The starting design is a nanobody of 118 residues, modelled with its three CDR loops and part of its framework lying across helices and loops of a DUF3168 domain-containing protein from Micrococcales. All structures and binding effects described here are computed rather than measured, and they may be mistaken.

Target sequence: MIGDVELTTILCSEIGALEGRQWGGAGTYPESVVGVFYGRIESSPDRAVGVAVYDTADDARDYVRARRVQVRSRGARDDPAGADALADEHVPLLVGLSRHRGLLHVEWLSSARLGADDNGREERTDNFLITLDNEEAS

Starting nanobody: QVQLVESGGGLVQAGGSLRLSCAASRSDVKVHMMGWYRQAPGKQRELVADISSAGRTYYADSVKGRFTIARDNAKNTAYLQMNSLKPEDTAVYYCNAVIEDGGILPLWGQGTQVTVSS

Computed backbone of the complex, before any changes:
Amino acid sequence: MIGDVELTTILCSEIGALEGRQWGGAGTYPESVVGVFYGRIESSPDRAVGVAVYDTADDARDYVRARRVQVRSRGARDDPAGADALADEHVPLLVGLSRHRGLLHVEWLSSARLGADDNGREERTDNFLITLDNEEAS
Amino acid sequence: QVQLVESGGGLVQAGGSLRLSCAASRSDVKVHMMGWYRQAPGKQRELVADISSAGRTYYADSVKGRFTIARDNAKNTAYLQMNSLKPEDTAVYYCNAVIEDGGILPLWGQGTQVTVSS
Repeated sequence: MIGDVELTTILCSEIGALEGRQWGGAGTYPESVVGVFYGRIESSPDRAVGVAVYDTADDARDYVRARRVQVRSRGARDDPAGADALADEHVPLLVGLSRHRGLLHVEWLSSARLGADDNGREERTDNFLITLDNEEAS
Repeated sequence: QVQLVESGGGLVQAGGSLRLSCAASRSDVKVHMMGWYRQAPGKQRELVADISSAGRTYYADSVKGRFTIARDNAKNTAYLQMNSLKPEDTAVYYCNAVIEDGGILPLWGQGTQVTVSS
């Protein structure tokens, strides 16, 4: 079964493959990219996306394995549409991952706009329910 | 500090084979996902193959049936066997690994040139 680190890594990798985004690397991300983070978004670059599994939604009675996942998006300074523009790209991408890499279904549940941080960078969260394949790879 | 040590690239004729290796420089850290991305000139970096610590593999459609990824967890090392190479496989291949050592750290190797001549 896919674990939380593997799930989070797959999602970060998919989001990081979008044009202008970067997942992983030596050192800090350059300011010119949208930085993709496992979990907490760092202070830089300004444009950033963080991915975290925040809850287990397994139901042993139905043999269902599921995880609740939050994606946080932060836009550029003083850009009112910045977080929404990021999410417009990666939300449909993630929903489209159904039957891909052990993800049976990805359902968008909700979003919340958090307003601008102290540096004028808009933030937004999107919450997903991801149903997982129970099969083991070998 | 943990580094990824890559080897195995080079020049090969179409139809030939190469084997890439990628080892984490410390064996006392937990390594989650390991894999390879590649980037050809003028193209974006793309995932080629990866493998979880439990042995779960994934392959891009363009390499299925030709490439095989494996890992040795005792050595924190992954291997990519590349068979039936085509000129379209020409790229810089980057090892990627997700390391856990006090926190989650996604690392990239320096890249290894693979050139397939027709």

Residues are numbered sequentially along each chain, not by an antibody scheme. In CDR1, H32 and M33 rest on the target's helical V5, E6 and T9. In CDR2, D50 and R56 form salt bridges with the target's R101 and E6, respectively, while Y58 lies against its H100 and R101. In CDR3, V98 touches the target's T9, I104 meets its Y38, and P106 sits on its W23–G25 loop. Framework residues Y37 and W108 hydrogen-bond to the target's S13 and to the backbone of that loop, respectively. Each candidate is compared with the parent sequence, the best design up to that point.

Predicted affinity for the target after Y58A/V98H/P106S is sharply reduced. No reliable bound arrangement emerges. The mutations remove the CDR2 ring that covers the target's H100 and R101, put a larger polar group near its T9, and replace the proline on its W23 loop. Any of these could be responsible, and none is kept.

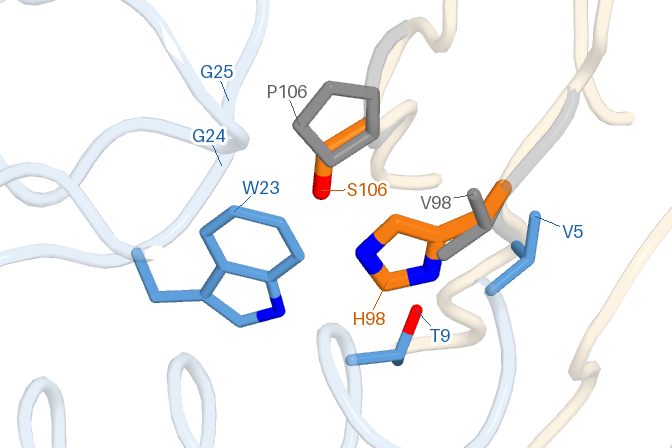
P106S and V98H are laid onto the parent's pose near the target's V5, T9 and W23–G25, with old side chains gray, new ones orange and target residues blue. In every panel, a dashed line is a polar contact in that particular model; some don't hold up in repeat predictions, and the text doesn't count them.

Computed binding strength for the I104M variant seems higher than for the parent sequence. This CDR3 position lies against the target's Y38 both before and after the mutation. Flexible methionine may settle more comfortably on the ring, although the unchanged contact does not itself explain the gain. M104 is carried forward.

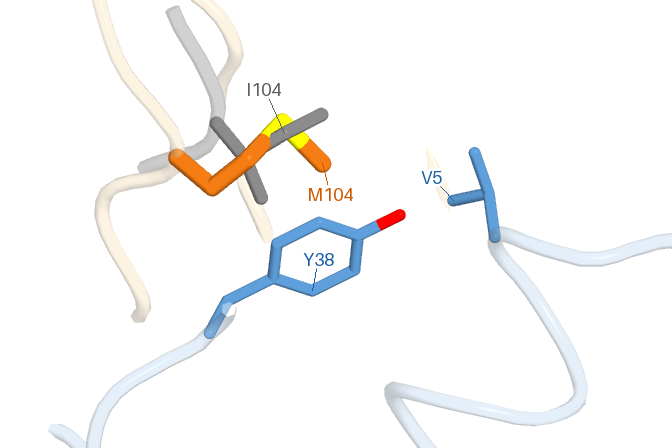
I104M is shown with the target's V5 and Y38.

The binder bearing R56Y is predicted to engage the target far less tightly than the parent does. Arginine here forms a salt bridge with the target's E6, hydrogen-bonds to the backbone of M1 and leans on I2. With tyrosine, no dependable pose is found, probably because a neutral ring cannot replace a long, positive side chain beside a carboxylate. R56 stays.

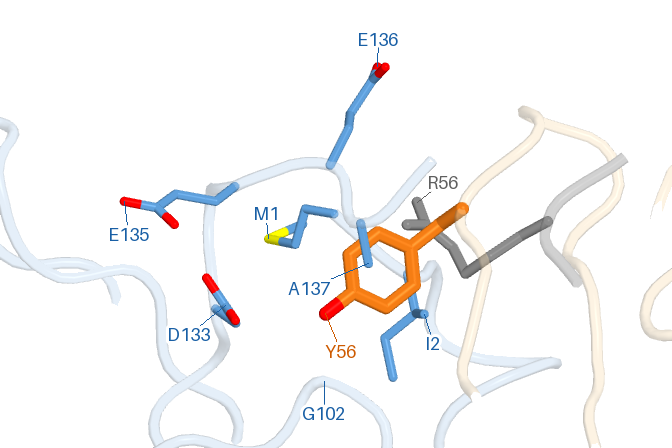
R56Y is shown near the target's M1, I2 and E135–A137.

The triple mutation S52N/L105A/P106N greatly lowers predicted affinity. In the parent, S52 of CDR2 touches the target's E6, L105 only grazes its G27, and P106 rests on W23 and G24 with a backbone hydrogen bond to G25. The variant has no well-defined placement. Polar asparagine may sit poorly on the target's tryptophan, but the three effects cannot be separated, and the parent stands.

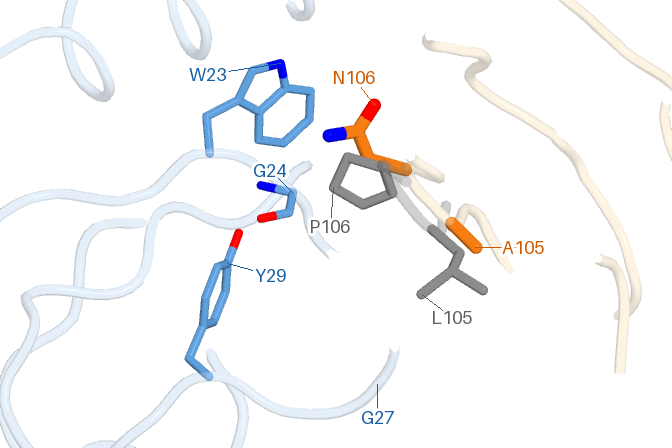
P106N and L105A are shown with the target's W23, G24, G27 and Y29.

For Y58G, the predicted binding outlook is strongly negative. The tyrosine lies against the target's R101, and an aromatic face is a good partner for arginine's flat, charged end. Glycine removes that surface and may also loosen CDR2. The candidate finds no convincing pose and is dropped.

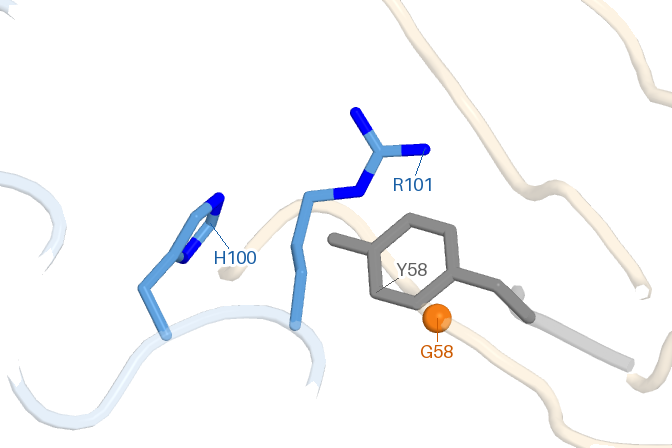
Y58G is shown with the target's H100 and R101.

Modelled affinity after Y58K is greatly reduced. Lysine offers length but no ring, and it would bring a positive charge close to the target's R101. Again the complex cannot be placed with confidence. Together with the glycine result, this suggests that the tyrosine's broad, uncharged surface matters, and Y58 remains.

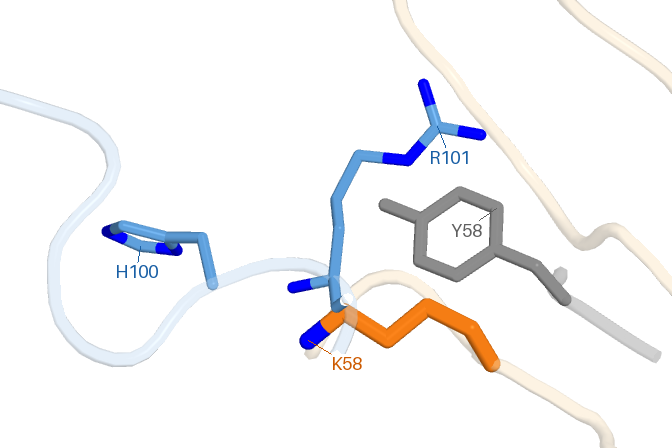
Y58K is shown with the target's H100 and R101.

Predicted binding strength for the P106V variant is higher than for the parent sequence. Proline contacts the target's W23–G25 stretch, whereas valine, in a shifted pose, nestles against both W23 and Y38. The binder's Y37 gains packing on the target's S13 and W23 and a hydrogen bond to W23, while its W108 gives up a hydrogen bond to the W23 backbone. A compact hydrophobic group touching both aromatics, along with the better-seated framework, plausibly outweighs the loss. V106 joins the parent sequence.

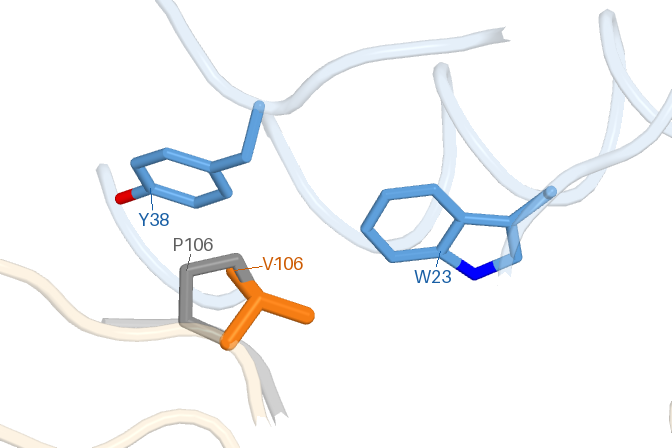
P106V is shown with the target's W23 and Y38, the old binder laid onto the new pose.

The binder bearing V98I is expected to engage the target about as tightly as the parent does. In the current pose, this CDR3 valine touches the target's V5 and Y38, and isoleucine does the same. The extra carbon appears to fit without adding anything useful, so the mutation is not adopted here.

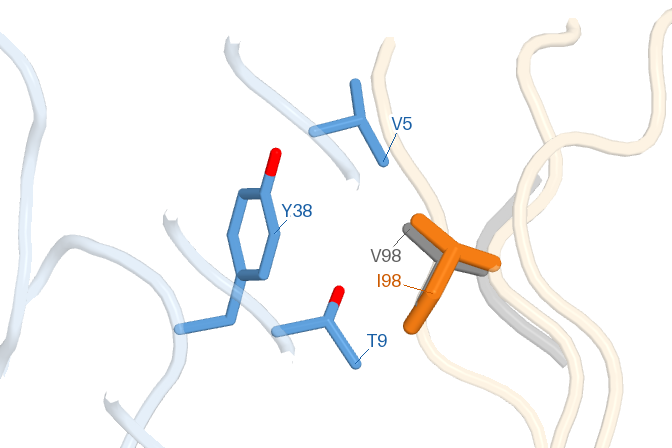
V98I is shown with the target's V5, T9 and Y38.

The mutation L105Q leaves predicted affinity essentially unchanged. Neither leucine nor glutamine makes a lasting contact with the target from this CDR3 position, which probably explains its tolerance of a polar group. Elsewhere, the binder's R56 gains packing on the target's E6 and A137, to no evident benefit. The parent is retained.

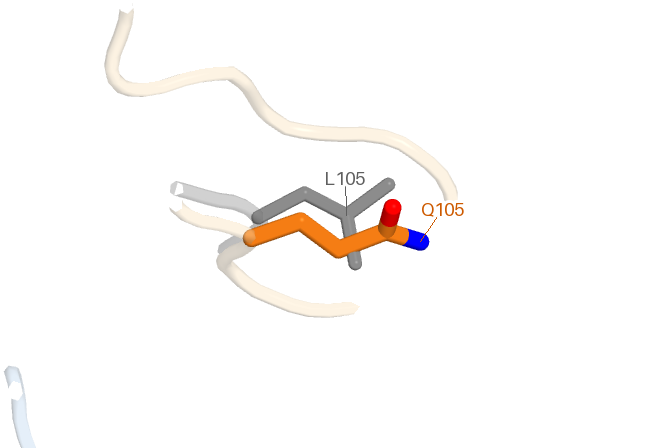
L105Q is shown with no target residue close enough to be drawn.

For V106E, the computed binding outlook is strongly negative. Glutamate abandons the target's W23 and Y38 for G24, where it packs and makes a backbone hydrogen bond. The pose shifts, and the binder's Y37 loses its hold on the target's S13 and W23. New contacts from the binder's L47, V98 and M104 to the target's R101, T9 and A26, respectively, do not compensate. The aromatic patch seems a poor home for a carboxylate, and valine stays.

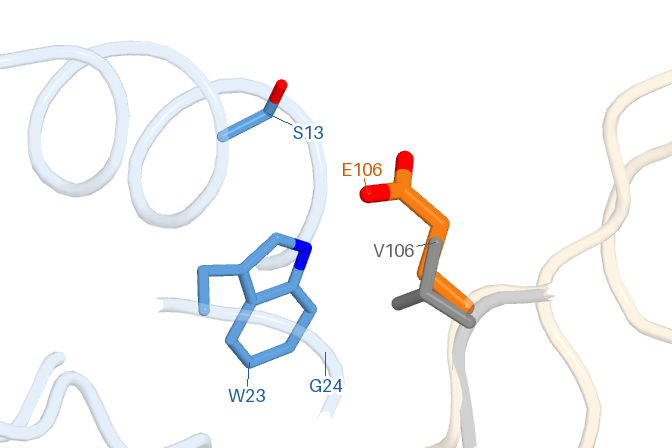
V106E is shown with the target's S13, W23 and G24, the old binder laid onto the new pose.

Predicted affinity after S52Y/R56M/M104A is much reduced, and no credible pose remains. A bulky ring replaces a serine that only brushes the target's E6. Methionine cannot make R56's salt bridges to the target's E6 and E135, and alanine shortens the side chain covering its V5 and Y38. The lost charge fits the R56Y result, but this discarded candidate does not isolate it.

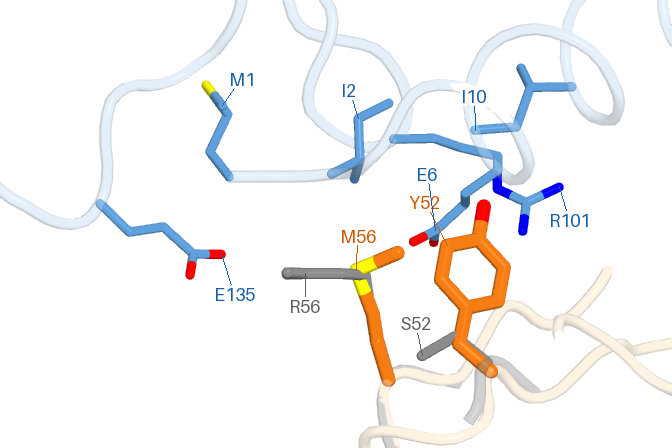
R56M and S52Y are laid onto the parent's pose near the target's I2, E6, R101 and E135.

Binding strength for the V106Q variant is predicted to be far lower than for the parent sequence. Valine's contacts with the target's W23 and Y38 give way to no trustworthy pose at all. Since glutamine is neutral, charge alone is unlikely to explain the glutamate result; this site seems to reject long, polar side chains. V106 is kept.

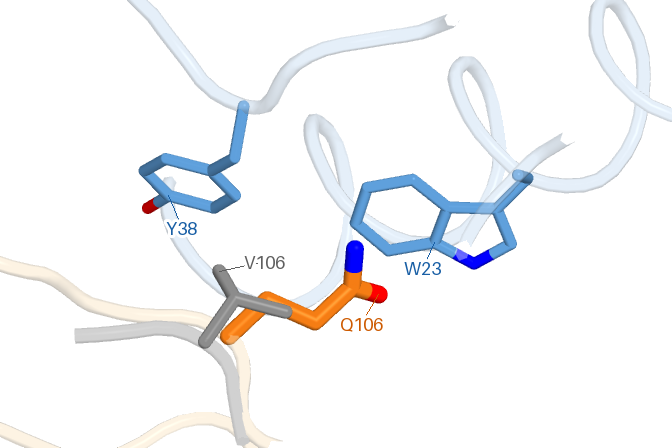
V106Q is laid onto the parent's pose beside the target's W23 and Y38.

The binder bearing V98I/M104I/L105Q is modelled as engaging the target more tightly than the parent does. Where V98 and M104 each touch the target's V5 and Y38, I98 now takes V5 and I104 takes Y38. Q105 stays clear of the target, and R56 gains packing on the target's E6. V98I and L105Q are each neutral alone, and M104I undoes an earlier improvement, so the benefit may depend on the combination or on the pose adopted with V106. The contacts do not settle this. All three mutations are carried forward.

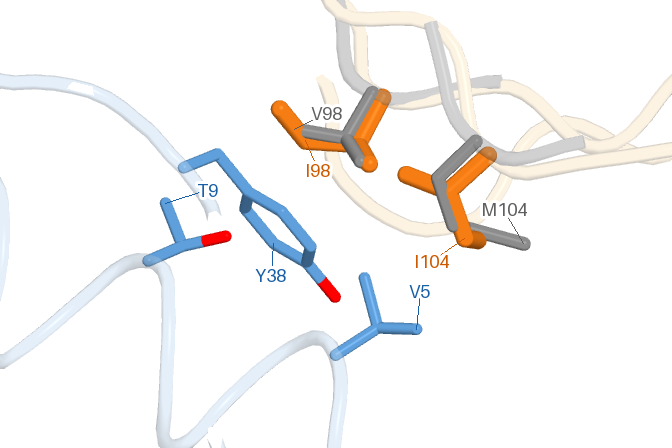
V98I and M104I are shown with the target's V5, T9 and Y38.

The combination M33Y/R56E/Y58R lowers predicted affinity severely, leaving no reliable pose. It enlarges the CDR1 residue resting on the target's E6 and T9, sets a negative charge by E6 in place of a salt bridge, and sets a positive one by the target's R101. Repulsion at both sites is plausible, though the individual costs are unknown. The candidate is dropped.

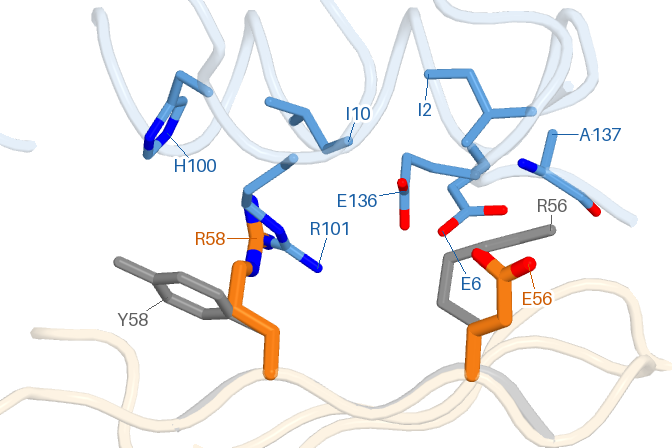
R56E and Y58R are laid onto the parent's pose near the target's I2, E6, H100, R101 and A137.

For M33L/D50L/V106A, the predicted binding outlook is strongly negative. The nanobody lands in a different pose. L33 leaves the target's E6 and T9 for its H105 and T131, L50 trades the R101 salt bridge for the target's L104, and A106 merely skims the target's D62 and V64. Weakening several anchors at once probably releases the original site, and the parent stands.

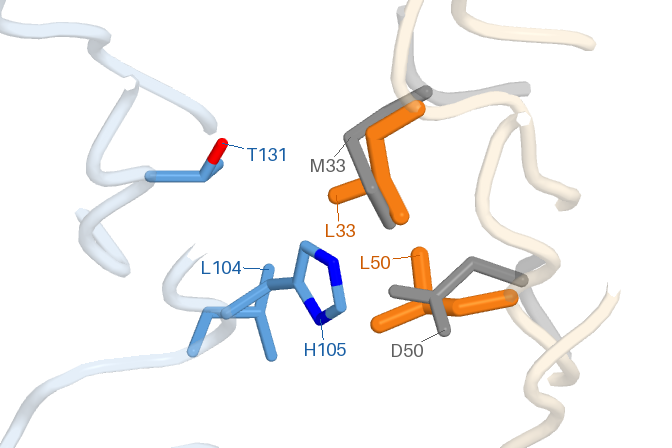
M33L and D50L are shown with the target's L104, H105 and T131, the old binder laid onto the new pose.

The best design overall is the one produced by V98I/M104I/L105Q. It differs from the start by V98I/L105Q/P106V, with position 104 back at isoleucine. It is predicted to bind far better than the start, through a confidently modelled interface.

Final nanobody: QVQLVESGGGLVQAGGSLRLSCAASRSDVKVHMMGWYRQAPGKQRELVADISSAGRTYYADSVKGRFTIARDNAKNTAYLQMNSLKPEDTAVYYCNAIIEDGGIQVLWGQGTQVTVSS

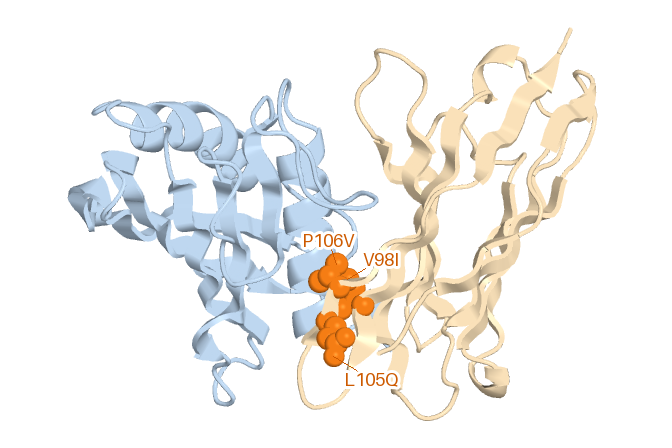
The final complex is shown with the target pale blue, the binder pale orange and side chains that differ from the start as orange spheres.

Against this target, the predictions favor a compact hydrophobic residue, best of those tried valine, at binder position 106 against the target's W23 and Y38. Aliphatic side chains at 98 and 104 cover the target's V5 and Y38, with isoleucine at both in the best design, while 105 can be polar. In CDR2 they favor arginine at 56 facing the target's E6 and tyrosine at 58 against its H100 and R101. The binder's D50, paired with R101, and M33, on the target's E6 and T9, look worth keeping, although neither is mutated alone. Framework residues, left unchanged throughout, complete the interface: Y37 and W108 meet the target's W23, and Q44 and R45 hydrogen-bond to its backbone between G16 and G24. The predictions argue against long polar or acidic side chains at 106, against losing the ring at 58, and against removing the positive charge at 56.